# A minibinder against queuine tRNA-ribosyltransferase accessory subunit 2

A tryptophan on one of the target's strands stood out at this site, which also took in a strand with backbone available for pairing and a helix rich in phenylalanine. The target was isoform 3 of queuine tRNA-ribosyltransferase accessory subunit 2, and the binder was a 64-residue miniprotein. All structures and effects on binding described here came from computation, and none was measured.

Target sequence: MVCWQSVSVWSVAGRVEMTVSKFMAIQKALQPDWFQCLSDGEVSCKEATSIKRVRKSVDRSLLFLDNCLRLQEESEVLQKSVIIGVIEGGDVMEERLRSARETAKRPVGGFLLDGFQGNPTTLEARLRLLSSVTAELPEDKPRLISGVSRPDEVLECIERGVDLFESFFPYQVTERGCALTFSFDYQPNPEETLLQQNGTQEEIKCMDQIKKIETTGCNQEITSFEINLKEKKYQEDFNPLVRGCSCYCCKNHTRAYIHHLLVTNELLAGVLLMMHNFEHYFGFFHYIREALKSDKLAQLKELIHRQAS

Starting binder: MDLGDILMAFFGMKERALKRAGKMSPFTKKIVKSAERMEELARKALKGDKEAEIELFKMKSFIR

Predicted structure:
Amino acid sequence: MVCWQSVSVWSVAGRVEMTVSKFMAIQKALQPDWFQCLSDGEVSCKEATSIKRVRKSVDRSLLFLDNCLRLQEESEVLQKSVIIGVIEGGDVMEERLRSARETAKRPVGGFLLDGFQGNPTTLEARLRLLSSVTAELPEDKPRLISGVSRPDEVLECIERGVDLFESFFPYQVTERGCALTFSFDYQPNPEETLLQQNGTQEEIKCMDQIKKIETTGCNQEITSFEINLKEKKYQEDFNPLVRGCSCYCCKNHTRAYIHHLLVTNELLAGVLLMMHNFEHYFGFFHYIREALKSDKLAQLKELIHRQAS
Amino acid sequence: MDLGDILMAFFGMKERALKRAGKMSPFTKKIVKSAERMEELARKALKGDKEAEIELFKMKSFIR
């Protein structure tokens, strides 16, 4: 029996029932600049669910939002924080549109697009839902998405009106002993082009193909955007994680060194990989911003899609 | 709570939000500035800055 006043959330002590009152008391104590509103998002994290449950998810989420907004009006402390409305609706277009339209009527500061990472919906179907949802949202408020991390999918979302990405991706890549290696320099400098003409093209191409082969032969969770440094082939690979990367790890250490740390279970491996993976992913978003400024997103998109396998 | 839990970061496209909004609302400005600050704090926390780590934790509720 689903309680209309609460939703289960995960804590260090396990599942806890969260009411609007408890949720807002926590926000009042933390005083964040902004927070995602309490919502019923469980439908979005699971395989196919009945339309009745999807409709209930939207109804409950709107109820939570209205109650949170009421409590915000009653507290000067809470009024200093911006409430982000959460768009639900699973893979049901009508419910996605209803959630977007109804949430946009409320005085929220932005929108979190929840549940666009899930199965069983194909990527194409998810992107159609996304386009339809963002078309219903006000132009002057930011649109955030969670659960979208693959560089190729990030670019598809950006084209469809997404502004901010909430992601654990660099952390998850680090936890699996992997390093992000995908290229995002869609306009290599002239000196780099000349070096490629002088015979370095084969080495760059070979590295890309080695990465692809490793991903295919090792782990189904490992994407084509990363390499698994636990593989024996890196034991004597004295290159940095990514050539030209300015992070501490790439400036000071080789793939072989990281491989050694991983095989010997040294905690330093995780520290170095975390530094690299976050720096690399931030670098990707820097290039996206530059591409948008110069109307070159199509070139960046082509480069990234070639690496998606 | 460890650094990995705190580093659920927002990777952002603040320039696009500014262009689309034209003249940004106070709400939009606050969210965009918060995302910029979170990226800055994440870089410092990765280098061992404990004050940055604490500030990053306070900036966003991690309750879903």

In the starting model, the binder's short strand paired with target F165, while its third helix lay against target W34 and F282.

## 1. E39F

E39F underperformed the starting design in silico. The glutamate, in the binder's third helix, had rested against target F282. The mutant could not be placed reliably, so no contacts were available to explain the result.

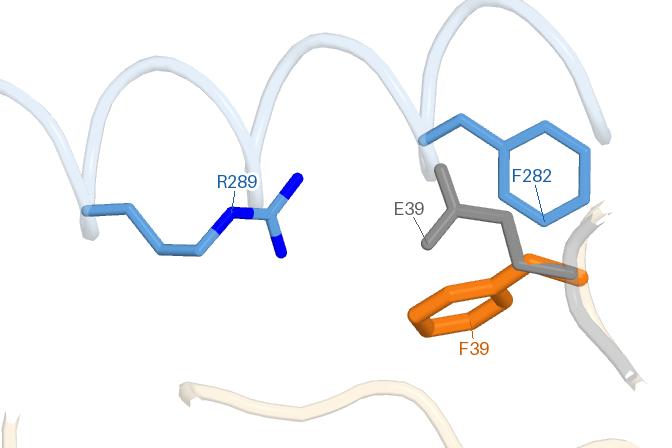
E39F near target F282 and R289, with the old side chain gray, the new one orange and target residues blue. These views use one predicted model apiece and draw its polar contacts as dashes; the text goes by what most predictions agree on, which may be fewer bonds.

## 2. G12E/R20Y/I31Y

G12E/R20Y/I31Y came out far behind the start in the prediction. Binder G12 had hydrogen-bonded through its backbone to target R289, R20 had formed salt bridges with target E139 and D163, and I31 had nestled among target W34, V82, I84 and P142. Lost charge pairing or crowding by tyrosine could have been responsible, but the mutant's pose was uncertain and the effects inseparable.

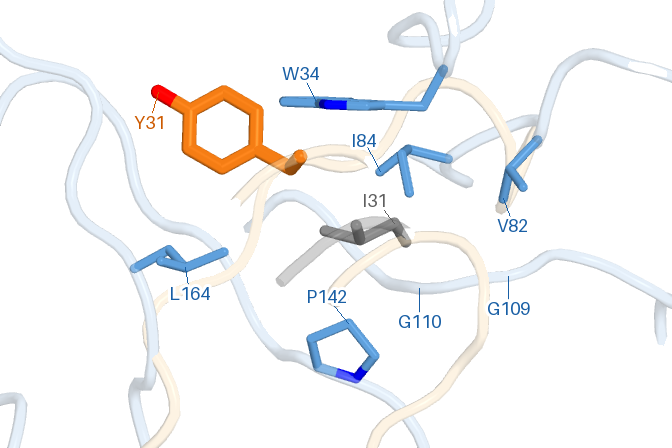
I31Y laid onto the earlier pose, among target W34, V82, I84 and P142.

## 3. I63F

I63F left predicted binding about the same. In the binder's tail, isoleucine had touched target V9, M18, F23 and I26. Phenylalanine instead met W34 and Q36, and binder R64 lost its salt bridge to target E166. The tail apparently traded one resting place for a comparable one.

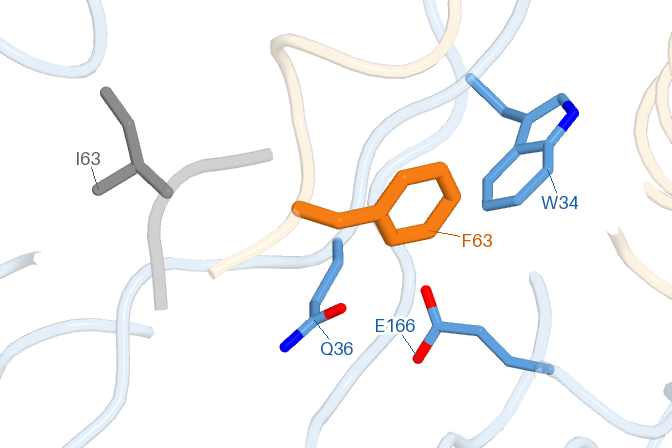
I63F near target W34, Q36 and E166, with the old binder laid onto the new pose.

## 4. E15D/R20Y/L46E

Predicted binding was far weaker for E15D/R20Y/L46E. Binder E15 had contacted target K293, and L46 had leaned on target M274 and F278. The mutant again removed R20's charge and also put an acid at a hydrophobic contact. Either could have been costly, though no dependable pose emerged.

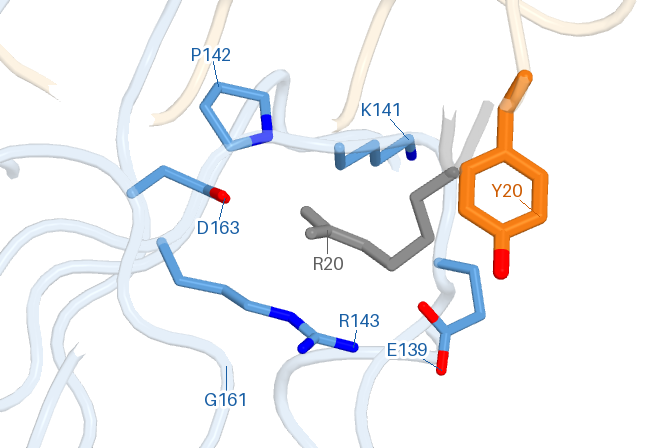
R20Y beside target E139, R143 and D163.

## 5. K19N

K19N performed much like the start in silico. This second-helix lysine had only grazed target L292, and asparagine found no lasting partner, so there was probably little to lose.

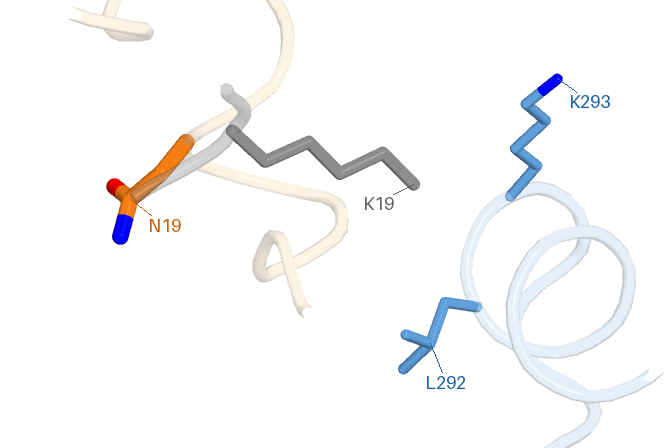
K19N near target L292 and K293.

## 6. M13W/R64F

M13W/R64F came out about level in the prediction. Just past the binder's strand, M13 had reached target I158, D163, I288, R289 and L292. Tryptophan kept the backbone hydrogen bond to D163 but packed only against R289. Binder position 64 exchanged its salt bridge with target E166 for contact with F23, so gains and losses may have cancelled.

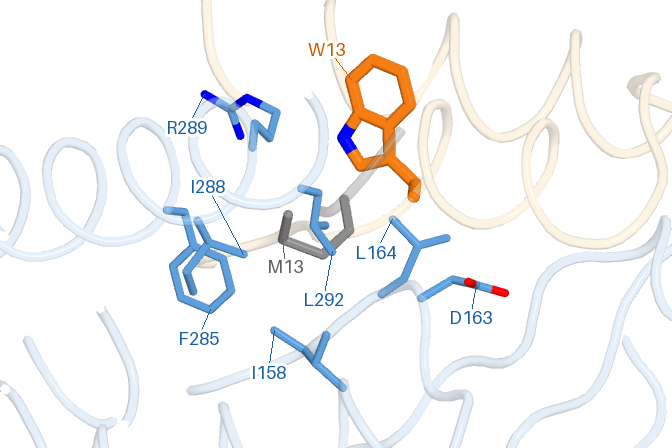
M13W among target I158, D163, I288, R289 and L292.

## 7. I31L

I31L made no appreciable difference to predicted binding. Leucine retained target W34, I84 and P142 while losing V82, suggesting that this patch accepted either aliphatic shape. The start remained the running best.

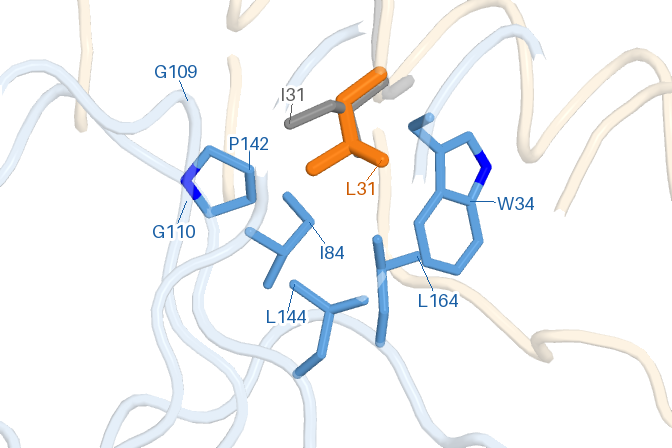
I31L beside target W34, I84 and P142.

## 8. A9S

A9S roughly matched the running best in silico. Both residues at this binder loop position made a backbone hydrogen bond with target S167, and the added hydroxyl gained no contact.

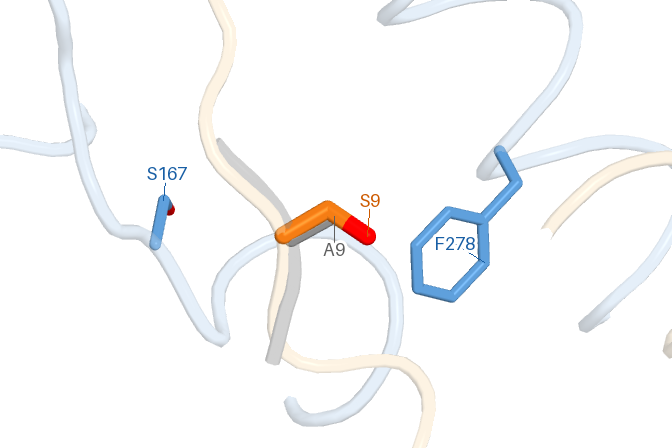
A9S near target S167 and F278.

## 9. D2N/A9V/G12V

D2N/A9V/G12V was predicted to strengthen binding and became the running best. Binder V9 kept the backbone bond to target S167 and, unlike alanine or serine, reached F278 and F282. Binder V12 preserved the bond to target R289, while position 2 had no stable contact before or after. Added hydrophobic packing and valine's preference for extended backbones were plausible contributors, but no replacement was tested alone.

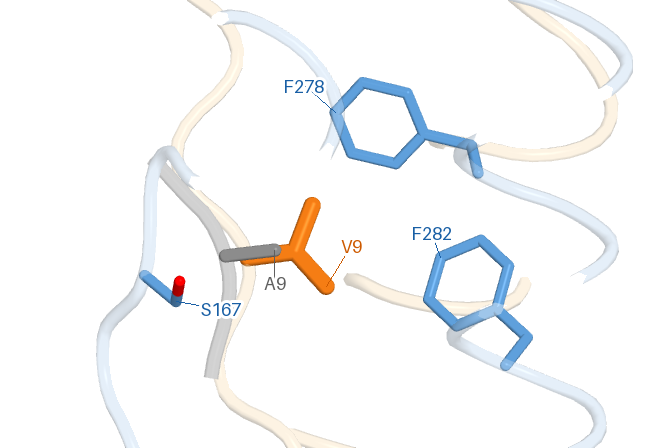
A9V beside target S167, F278 and F282.

## 10. A17V

A17V outperformed the running best in silico by a wide margin and was carried forward. In the second helix, alanine had scarcely reached target D163, whereas valine packed against it, perhaps filling a gap. Farther away, binder L3 and L7 gained contact with target M274, and L7's backbone bonded to S167. The gain came despite lost contacts between binder M8 and target E166 and between binder V9 and target F282, and the loss of R20's salt bridge to target E139.

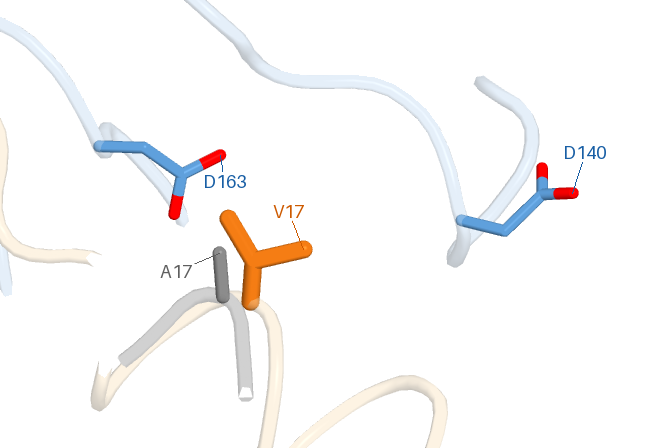
A17V near target D140 and D163.

## 11. E39Q/F62E

E39Q/F62E was predicted to weaken binding greatly. Binder E39 by now formed a salt bridge with target R289, and neutral glutamine lay against F282 instead. Tail position 62 moved from target L30 to P32, and binder L7 and V9 lost hydrogen bonds to target S167. Removing either the charge pair or the aromatic contact could have contributed.

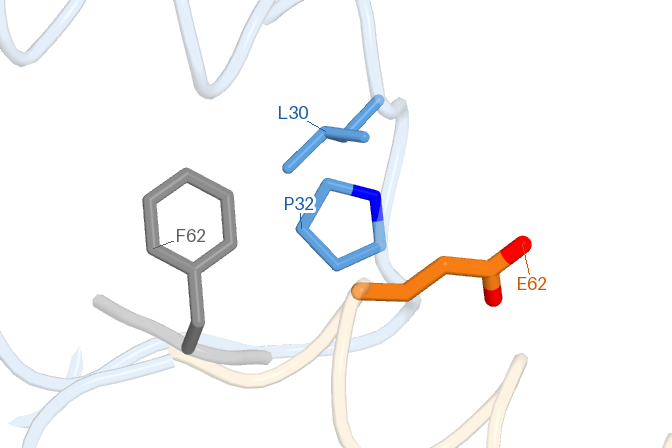
F62E near target L30 and P32, with the old binder laid onto the new pose.

## 12. K19R

With K19R, predicted binding was essentially unchanged, and lysine stayed. A hydrogen bond to the backbone of target L292 gave way to a salt bridge with D295, apparently an even exchange.

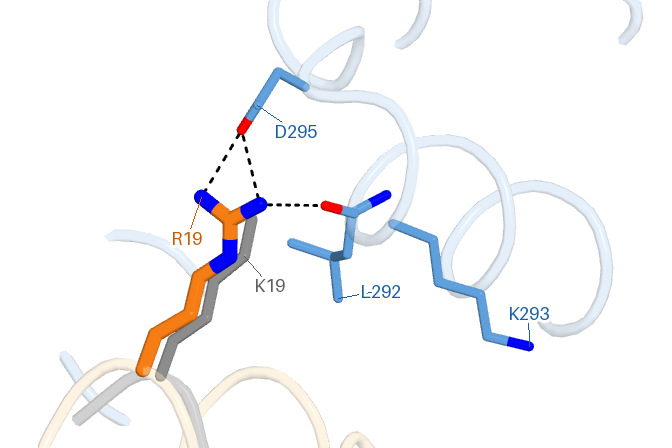
K19R beside target L292, K293 and D295.

## 13. A21R

A21R fell far behind the running best in the prediction. Both side chains at this second-helix position touched target E139 and D140, but arginine formed no salt bridge with these acids. Binder L3 and L7 lost target M274, which binder L46 picked up, and L7 lost its bond to target S167. The larger residue may have shifted how the binder sat.

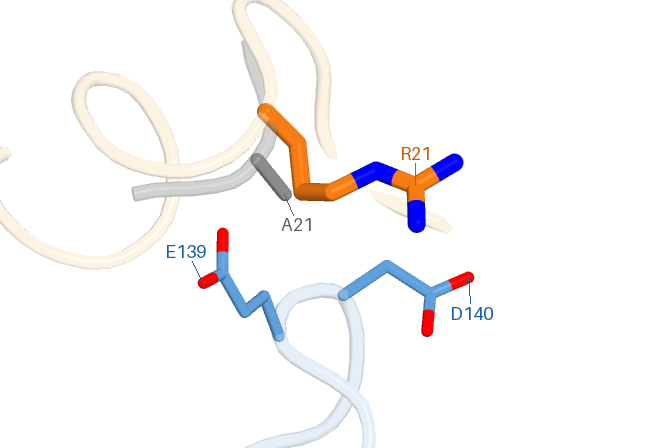
A21R beside target E139 and D140.

## 14. I63T

I63T came out about even in the prediction and was not kept. Isoleucine had contacted target I26, while threonine had no persistent partner, again suggesting that this tail position contributed little.

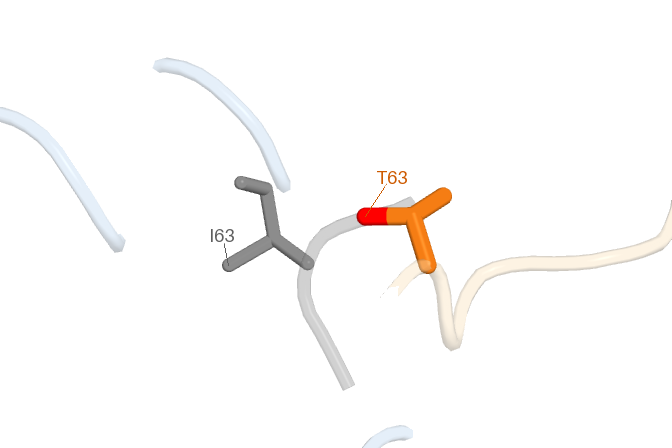
I63T with the old binder laid onto the new pose and no target residue close enough to draw.

## 15. N2V/M13Y/R16H

N2V/M13Y/R16H underperformed markedly in silico. Binder Y13 retained only target R289, losing F285, L292 and the backbone bond to D163. Binder H16 kept arginine's contacts with target I158 and L292 and added hydrogen bonds to V162 and D163, while position 2 stayed peripheral. The first helix lost its hold on target M274 and S167. Since tryptophan had been tolerated at position 13, bulk alone seemed an insufficient explanation.

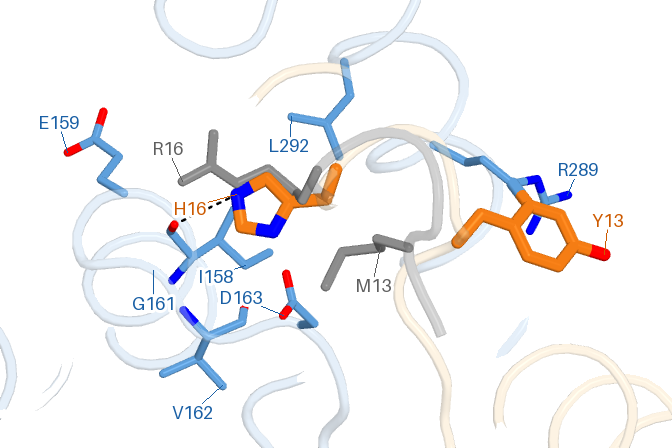
M13Y and R16H among target I158, V162, D163, R289 and L292.

## 16. D5E/M13L

D5E/M13L came out ahead in the prediction and became the running best. In the first helix, the longer E5 settled against target Y171, which aspartate had only brushed. Binder L13 kept the backbone bond to target D163 and the packing with F285 and L292, and gave up R289 for I158, F165 and I288. Leucine seemed to suit this hydrophobic pocket, although its share of the gain could not be separated from that of E5.

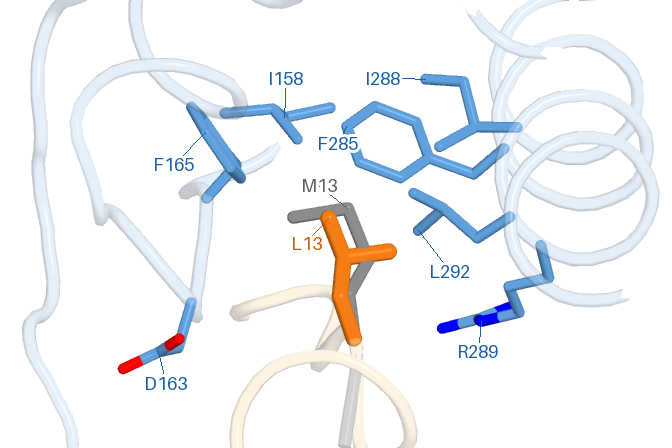
M13L among target I158, F165, F285, I288 and L292.

## 17. F11A

Predicted binding was weaker with F11A, and phenylalanine was retained. Alanine preserved the binder strand's backbone bond to target F165 and still touched F285, but lost S167, Y281 and F282. Some first-helix contacts also disappeared. Backbone pairing apparently could not substitute for a ring among the target's aromatics.

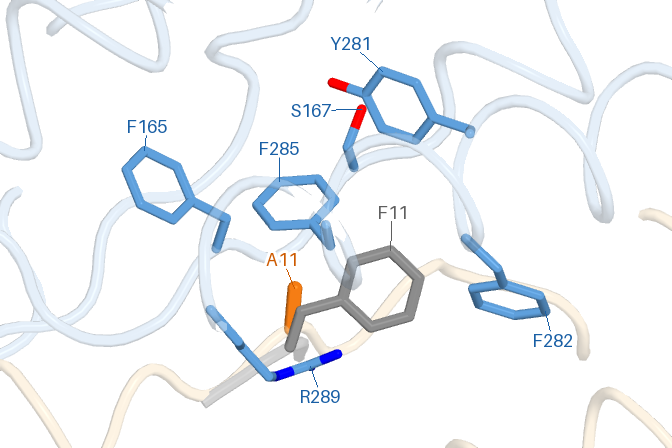
F11A among target F165, Y281, F282 and F285.

## The final design

The best design overall was mutant 16, carrying D2N/D5E/A9V/G12V/M13L/A17V. Its predicted binding was far stronger than that of the start, and its interface was modelled with confidence.

Final binder: MNLGEILMVFFVLKERVLKRAGKMSPFTKKIVKSAERMEELARKALKGDKEAEIELFKMKSFIR

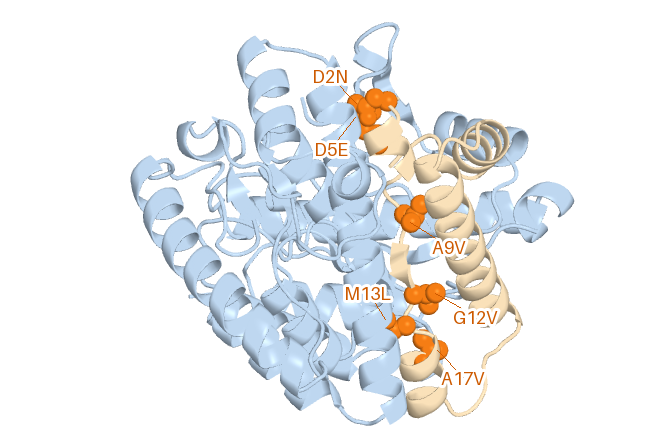
The final complex, with the target pale blue, the binder pale orange and side chains that differ from the start as orange spheres.

## What this target wants from a binder

The predictions favored an extended segment in which binder positions 9, 11 and 13 paired with the backbones of target S167, F165 and D163. Single replacements supported an aromatic ring at binder 11, valine over alanine at 17, and a small residue at 21. Valines at 9 and 12, leucine at 13 and glutamate at 5 were favored only in combinations.

Around this core, the best model placed hydrophobic F10 and I31 against target W34, and L7 and L46 against target F278. Binder R20 and E39 supplied complementary charges to target D163 and R289, respectively. Binder positions 19 and 63 tolerated the replacements tried, and 31 accepted leucine.

The predictions argued against trimming F11, placing arginine at 21 or putting phenylalanine at 39. Less certainly, because the replacements came in groups, they also disfavored tyrosine at 13, 20 or 31, glutamine at 39, and glutamate at 12, 46 or 62.